Side-chain variants of a minibinder against an archaeal DUF2150 protein

A protein surface that mixes nonpolar side chains with many glutamates poses a chemical problem: a binder must cover the nonpolar area without leaving charged groups cut off from water or from a partner. The site examined here, on a DUF2150 domain-containing protein from Euryarchaeota, was of this kind. The binder was a helical minibinder of 93 residues.

Target sequence: MAPRKKKESASAQEEAPMKLFYIFYSQERWDNWINSLREADFEGGDDDDMPEGYQLLNGFNQDICIEVLKIIKLYQNNRFSKEESMNKLIEVEEIIMEQEVGEDMIELIAPMHFQLLVLFASAKKYLEGGYDEDIKALVKKGRSIDEENTEELLAIAAEIGANVINGKSCCGRYIKDSEDMGVFDEWLIQIETMNEAMGTLKNFDEEAGEVS

Starting binder sequence: SGKSKKKFIEFLEEVKENPDKLKEIMDQIRELIESNKPSGGEKGILRALLKILEKVQAGDDEIFKEVSDASDEMHIIFVFYAPLIKVEIKKNQ

Here is the predicted structure of the unmutated complex.
Amino acid sequence: MAPRKKKESASAQEEAPMKLFYIFYSQERWDNWINSLREADFEGGDDDDMPEGYQLLNGFNQDICIEVLKIIKLYQNNRFSKEESMNKLIEVEEIIMEQEVGEDMIELIAPMHFQLLVLFASAKKYLEGGYDEDIKALVKKGRSIDEENTEELLAIAAEIGANVINGKSCCGRYIKDSEDMGVFDEWLIQIETMNEAMGTLKNFDEEAGEVS
Amino acid sequence: SGKSKKKFIEFLEEVKENPDKLKEIMDQIRELIESNKPSGGEKGILRALLKILEKVQAGDDEIFKEVSDASDEMHIIFVFYAPLIKVEIKKNQ
């Protein structure tokens, strides 16, 4: 009895490009947060605890920061090129920043949108390079510029944010605790949130590497 | 990335062709700037937007190049802020 030969099977070990599976922020993720905020209680908490709605809003901002900065972590770990990282940043910015927010939510979301401008500008500035590394000088410069010069202020804030993305700490000591907060000060608050997000991402993608 | 740039330029073209609407929008921005309702940061944005609209009203076509050369984030802030201005006005009626 002769054994039957099996057909040769062609096996191509082609892995799907992992880069095509990275969805850092989807419309569905945005909608889920918005719907959660619509249902949240902004008037509770008669004790010292922050109402649920404001905790969720802080969580929304942090979620966006973390997911956007994952793009940068993948660039830092040589998983993405500069061009791939920039394209993903633009794609995510379109979802987060360029859609209409209804009249029922716009007053709640607008402050977060305003702060998130510096997240995207900082990420782009980090990828481009060529930013000043003296955070103290940058803060002083930003505070000397008239508020109507909004693009100049954003450019300075983005250099500070790029330093934070590169591993420096900011901005708790520079954040005012007064009613005199302007455009630049609001962006320093967001840069501090970015600093916290970078800390959260310290071991992102590095834990997938080898143990040394 | 070009969506807010396109929307803002289309807005500027629309108000250029509608002087009464342009005047109404500029008057609302001036009223907000003079009030105590916006923060200092918000007033800065409103003044920057007002300057762009004043150039459109004056027929300064070079403003369209300046807007086109602005960062994506600046286009976003100007497009996004216009609906917020409308909401603030409704609250004060």

All structures and binding outcomes below were computed, and none was measured. Each variant carried one mutation in the binder and was compared with the running best, initially the starting design.

(1) Leu84→Tyr replaced a leucine in binder helix 5 that lay against target Glu107 and Ala110. Interaction with the target was predicted to be favoured, and the variant became the running best. The tyrosine packed against target Ile106 and Glu107, while binder Lys51 and Val87 gained packing with target Glu148 and Glu103, respectively. The broad ring may have covered this partly nonpolar, partly charged patch better than leucine did.

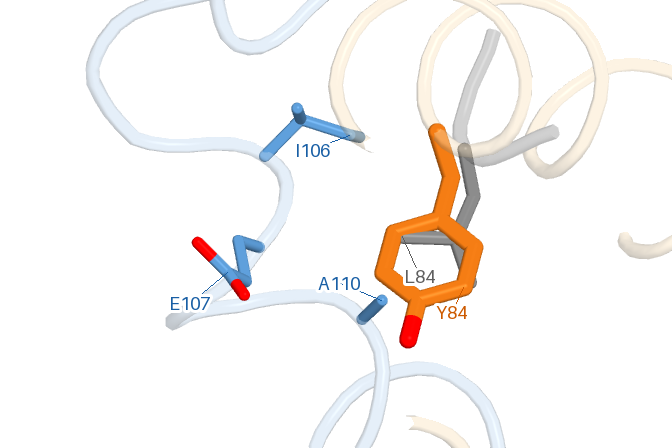
Leu84→Tyr, with the old side chain in gray, the new one in orange, and target Ile106, Glu107 and Ala110 in blue. Dashes in these pictures mark polar contacts in a single prediction; only those that persist from model to model count as bonds in the text.

(2) Lys37→Asn changed a binder loop residue that only grazed target Glu107. The predicted effect was unfavourable for binding, and lysine was retained. Asparagine made no lasting contact, although binder Val87 gained packing with target Glu107. A long, positive side chain may have offered attraction to the acidic surface even with little direct contact.

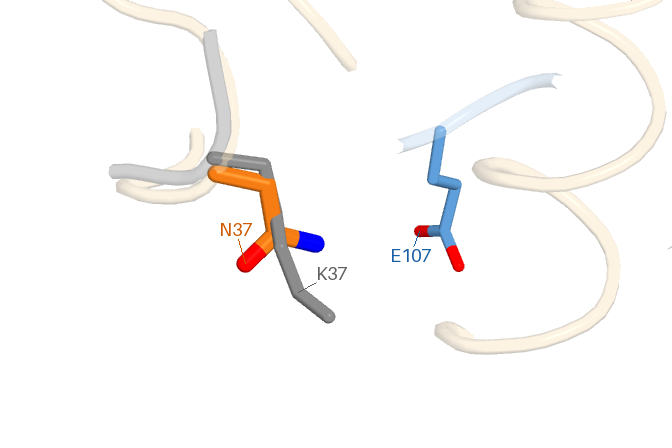
Lys37→Asn, shown with target Glu107.

(3) Glu73→Ile removed a helix 5 glutamate that formed a salt bridge with target Lys124, packed against target Leu117, Ala121 and Leu154, and sat near the like charge of target Glu93. Modelled binding moved sharply downward, and the mutation was dropped. No reliable placement of the binder emerged, so new contacts could not be assigned. Losing the salt bridge plausibly outweighed any relief of repulsion.

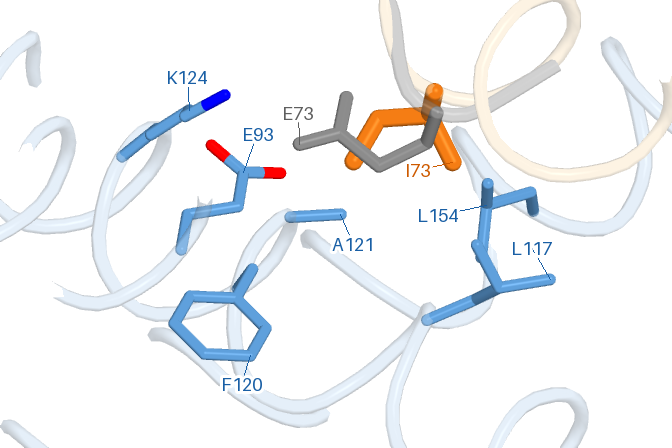
Glu73→Ile, shown with target Glu93, Leu117, Phe120, Ala121, Lys124 and Leu154.

(4) Ala48→Val enlarged a helix 3 residue in marginal contact with target Glu148 and Thr150. With this mutation, the binder was predicted to be a much looser partner, and alanine stayed. Valine packed against target Glu148, with no contact changes elsewhere. The contacts did not explain so large a loss, though a β-branched side chain could have crowded the site or suited the helix less well.

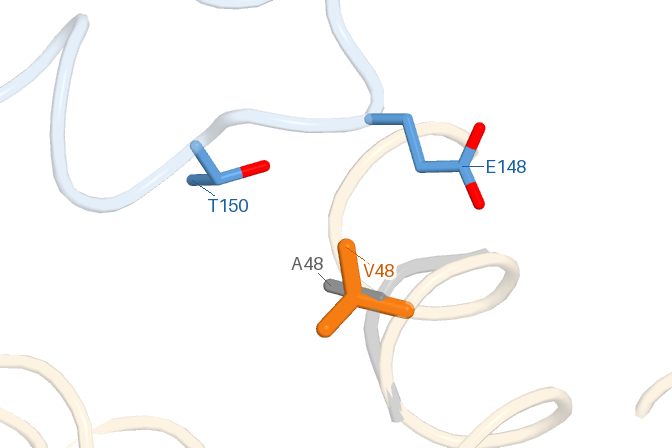
Ala48→Val, shown with target Glu148 and Thr150.

(5) Ala70→Leu lengthened a loop residue just before helix 5 that had only brushed target Glu151. Versus the running best, the variant was predicted to bind far better, and it was carried forward. Leucine packed against that glutamate. Elsewhere, the backbone of binder Gly40 gained a hydrogen bond to target Glu186, and binder Glu42 and Glu73 gained packing with target Pro111 and Lys124, respectively, while binder Ile77 left target Phe114. The longer side chain probably filled space and helped seat the wider interface.

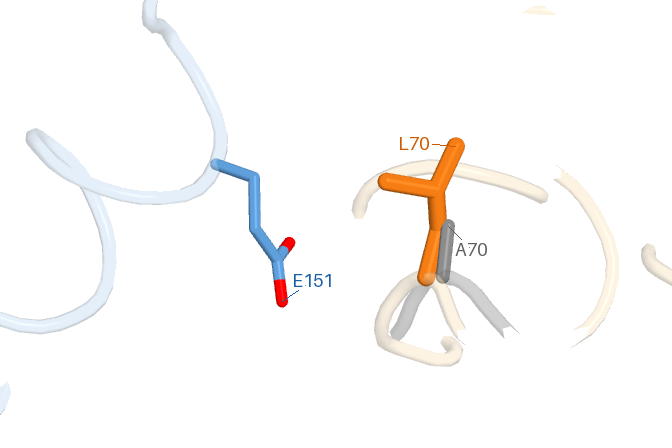
Ala70→Leu, shown with target Glu151.

(6) Phe80→Arg put a charge in place of a helix 5 ring surrounded by target Val101, Ile106, Ile109, Ala110 and His113. Predicted interaction was essentially unaffected, and phenylalanine was kept. Arginine still packed against target Ile106, Ala110 and His113, and hydrogen-bonded to that histidine and the target backbone at Met97 and Gln99. These bonds may have offset the reduced packing and the losses elsewhere, which included the salt bridges of binder Lys90 and Lys91.

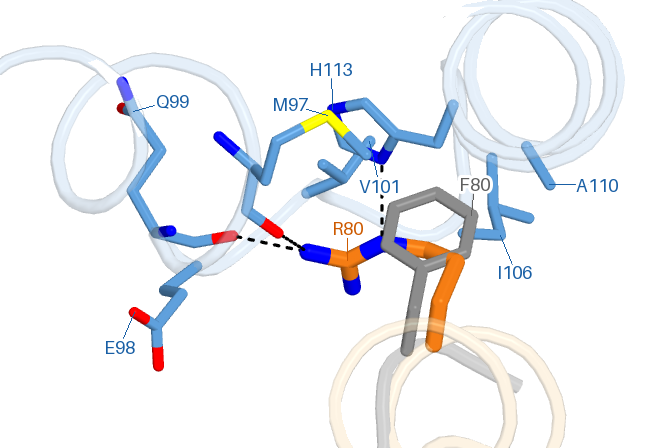
Phe80→Arg, shown with target Met97, Gln99, Val101, Ile106, Ala110 and His113.

(7) Ile29→Ala trimmed a helix 2 residue that had no persistent contact with the target. The computed effect was neutral for binding, and the running best was unchanged. Alanine likewise made no contact, although binder Tyr81 and Tyr84 gained interactions with target Ala110. The position's location outside the interface probably accounted for its tolerance.

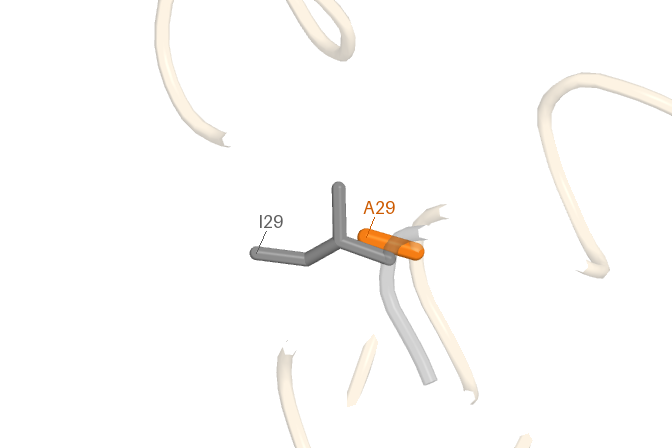
Ile29→Ala, with no target residue near enough to be drawn.

(8) Lys91→Gln neutralised a residue late in helix 5 that formed a salt bridge with target Glu107. Modelled binding moved neither up nor down, and lysine remained. Glutamine found no stable partner, and the bridge between binder Lys90 and target Glu103 also disappeared. These ion pairs seemed to contribute little, as is common where water competes for charges at an interface edge.

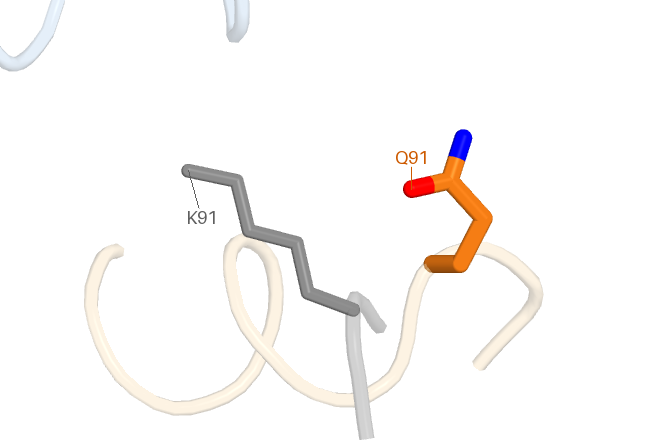
Lys91→Gln, with the old binder overlaid on the new pose and no target residue near enough to be drawn.

(9) Tyr84→Arg exchanged the helix 5 ring that rested on target Ile106 and Glu107 for a flexible cation. The target was predicted to find this binder a looser partner, so tyrosine was retained. Arginine packed against target Ile106 and Ala110 without forming a salt bridge to Glu107, and binder Lys90 lost its bridge to target Glu103. Since leucine had also ranked below tyrosine, the position appeared to prefer an aromatic ring.

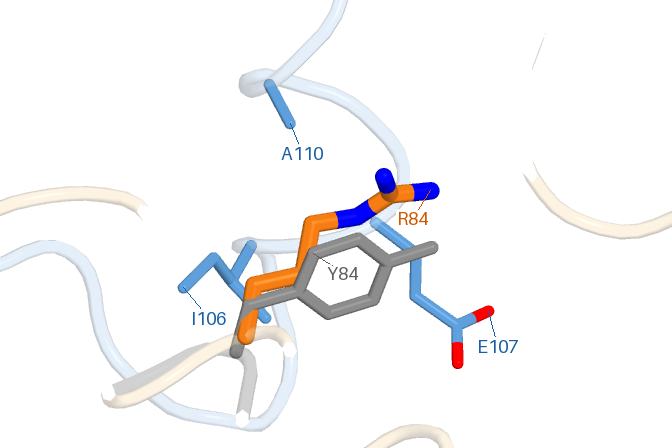
Tyr84→Arg, shown with target Ile106, Glu107 and Ala110.

(10) Phe80→Lys replaced the helix 5 ring that contacted target Val101, Ile106, Ile109, Ala110 and His113. Versus the running best, the variant was predicted to bind far worse and was set aside. Like arginine, lysine hydrogen-bonded to the target backbone at Met97 and Gln99, but it packed only against target His113. Phenylalanine and arginine had both covered target Ile106 and Ala110, which suggested that a broad, flat group mattered more here than charge.

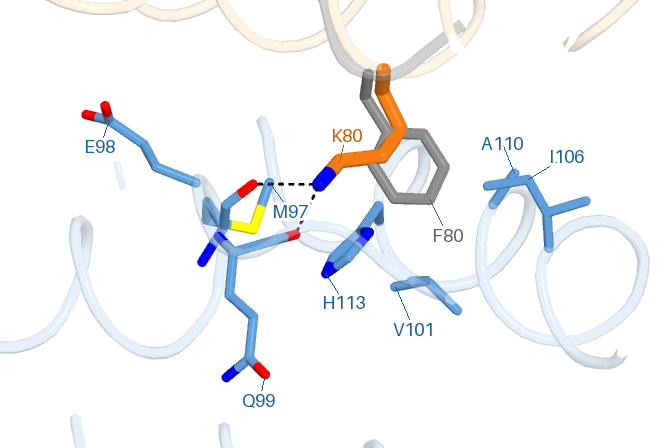
Phe80→Lys, shown with target Met97, Gln99, Val101, Ile106, Ala110 and His113.

(11) Ser39→Glu altered a loop serine that hydrogen-bonded to target Glu186. Interaction was predicted to be strongly disfavoured, and serine stayed. The new glutamate held no steady contact, the backbones of binder Gly40 and Gly41 lost their hydrogen bonds to target Glu186, and binder Glu42 left target Pro111. A larger, negative side chain probably repelled the target carboxylate and disrupted the cluster of donors around it.

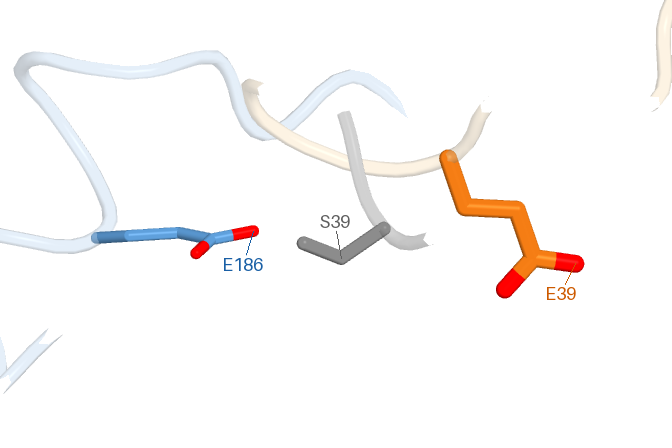
Ser39→Glu, shown with target Glu186.

(12) Leu70→Val shortened the loop side chain that lay against target Glu151. The predicted effect was strongly unfavourable for binding, and leucine was kept. The complex could not be modelled with confidence, so any structural explanation remained tentative. Both alanine and valine fell well below leucine, consistent with a need for reach as well as nonpolar character.

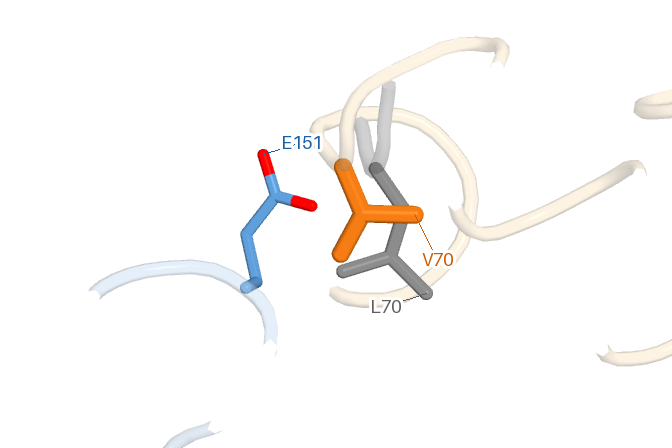
Leu70→Val, shown with target Glu151.

(13) Pro83→Glu replaced a proline within helix 5 that made only glancing contact with target Ile106. Modelled binding moved upward, and the variant became the running best. Glutamate was similarly marginal, so its own contacts did not explain the gain. Binder Glu42, Tyr84 and Val87 gained packing with target Phe114, Ala110 and Ile106, respectively, while binder Phe80 lost target Val101. Proline lacks the amide hydrogen used in helical hydrogen bonds, and its removal may have let the helix settle better against the target.

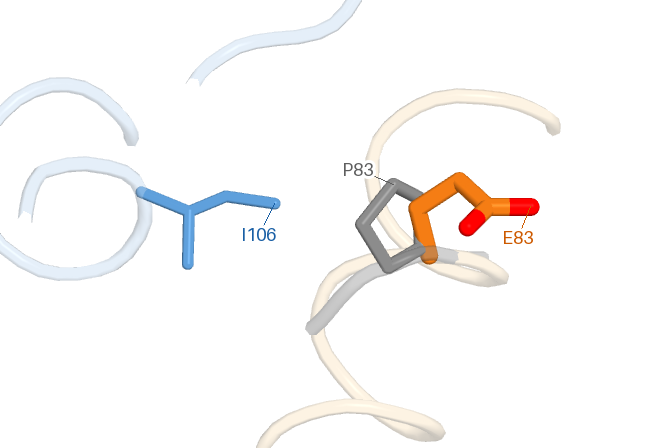
Pro83→Glu, shown with target Ile106.

(14) Asp72→Glu extended an acidic residue at the start of helix 5 that scarcely reached target Lys124. The binder was predicted to be an essentially unchanged partner, and aspartate remained. Glutamate approached the like charge of target Glu98, and binder Lys51 lost its packing with target Glu148. Neither change appeared costly, perhaps because the flexible carboxylate could stay hydrated.

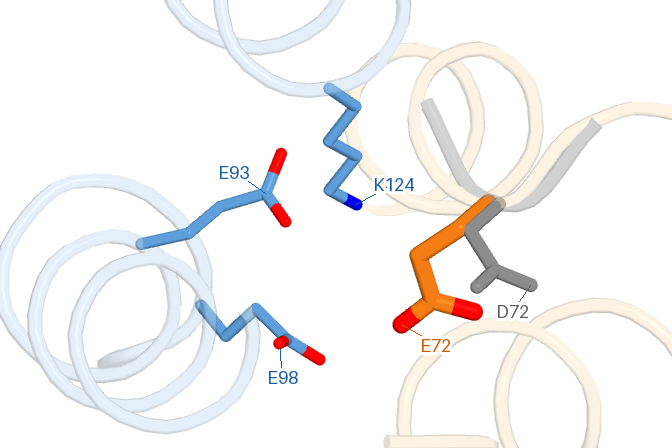
Asp72→Glu, shown with target Glu93, Glu98 and Lys124.

(15) Met74→Leu changed a helix 5 residue that rested on target Thr150 and Glu151. Versus the running best, the variant was predicted to bind about equally well and was not adopted. Leucine kept both contacts, and no others changed. Either nonpolar side chain apparently sufficed to cover this patch.

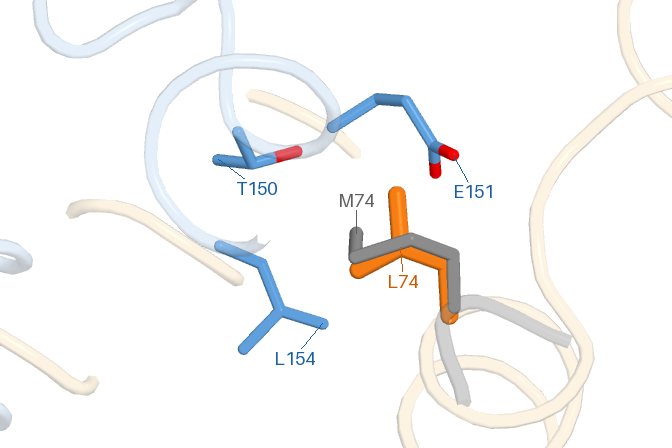
Met74→Leu, shown with target Thr150, Glu151 and Leu154.

(16) Glu73→Tyr substituted a large ring for the helix 5 glutamate that paired with target Lys124 and packed against it, Leu117 and Ala121. Interaction was predicted to be strongly disfavoured, and glutamate was retained. The binder adopted a different pose, with tyrosine against target Pro111, Gln115 and Glu186 and hydrogen-bonded to Gln115. Together with the isoleucine variant, this suggested that the salt bridge helped set the binder's orientation, although poor steric fit could also have contributed.

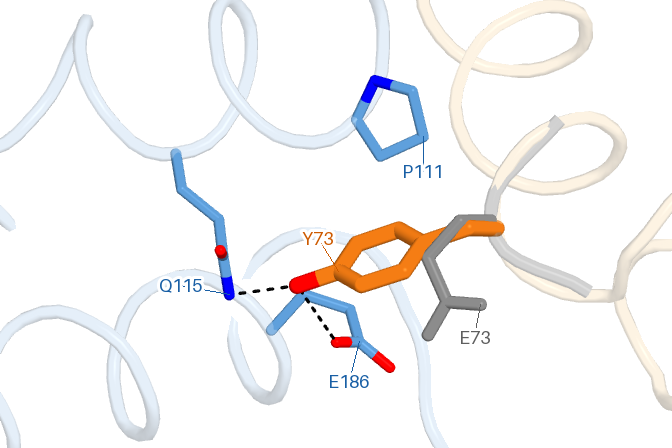
Glu73→Tyr, with the old binder overlaid on the new pose, shown with target Pro111, Gln115 and Glu186.

(17) Ile45→Asn placed a polar group at a helix 3 position that packed against target Phe114 and Thr150. The computed effect was neutral for binding, and isoleucine stayed. Asparagine preserved both contacts and added a hydrogen bond to the threonine. Binder Ser4 and Asp72 gained polar interactions, while binder Phe80 and Tyr81 lost some packing. The polar gains may have balanced the reduced nonpolar contact.

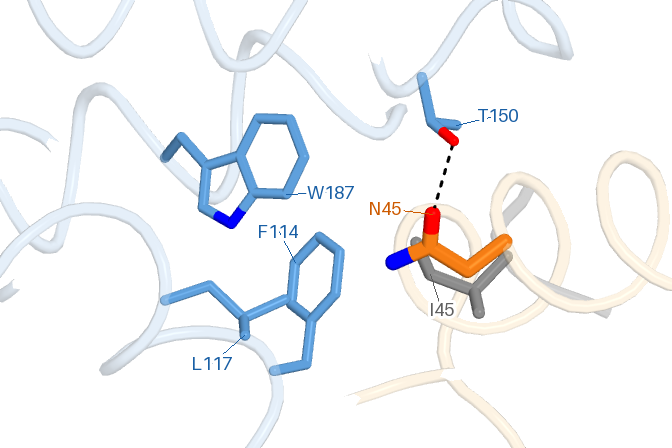
Ile45→Asn, shown with target Phe114, Leu117, Thr150 and Trp187.

(18) Tyr81→Leu removed a helix 5 ring that lay against target Ala110. Modelled binding moved in neither direction, and tyrosine was kept. Leucine made no persistent contact. Among the shifts elsewhere, binder Ile45 traded target Thr150 for Val183, binder Asp72 gained a salt bridge with target Lys124, and binder Gly40 lost its hydrogen bond to target Glu186. The ring's contact was probably minor or compensated.

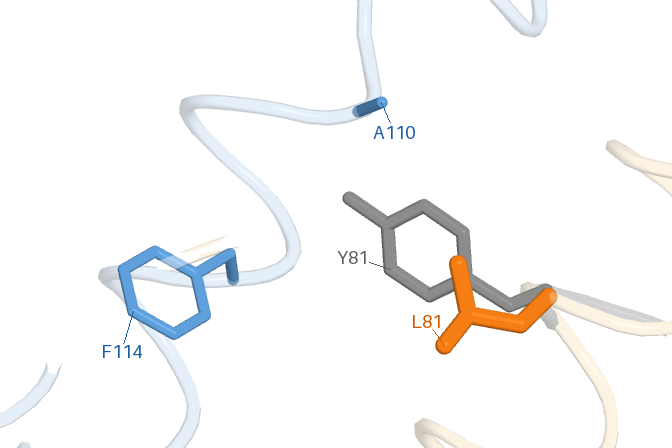
Tyr81→Leu, shown with target Ala110 and Phe114.

The best design overall was variant 13, which carried Ala70→Leu/Pro83→Glu/Leu84→Tyr. It was predicted to bind far better than the starting design, and its interface was modelled with confidence.

Final binder sequence: SGKSKKKFIEFLEEVKENPDKLKEIMDQIRELIESNKPSGGEKGILRALLKILEKVQAGDDEIFKEVSDLSDEMHIIFVFYAEYIKVEIKKNQ

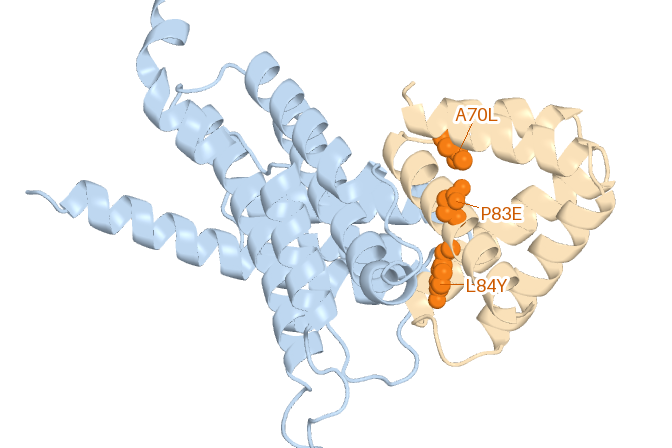
The whole final complex, with the target in pale blue, the binder in pale orange and the side chains of Ala70→Leu/Pro83→Glu/Leu84→Tyr as orange spheres.

The predictions favoured a binder that laid helix 5 across the target's nonpolar surface and secured it with specific polar contacts. Binder position 80 needed a broad side chain, phenylalanine or arginine, over target Ile106, Ala110 and His113, and position 84 did best with tyrosine. Binder Ile76 and Ile77 extended this packing but were not varied. Position 70 favoured leucine, long enough to rest on target Glu151, and position 83 favoured glutamate over proline. The apparent polar anchors were binder Glu73, paired with target Lys124, and binder Ser39, which held target Glu186 together with the backbones of binder Gly40 and Gly41. Lysine was preferred at binder position 37 and alanine at 48, whereas positions 29, 45, 72, 74, 81 and 91 each tolerated the one substitution tried.

The predictions weighed most heavily against replacing binder Glu73 with a bulky uncharged residue, placing an acid at position 39, putting lysine at 80, or using valine at 48 or 70. Added positive charge at 80 or 84 brought no predicted gain despite the acidic surroundings, so the modelled target appeared to favour well-fitted side chains and precisely placed polar partners over simple charge matching.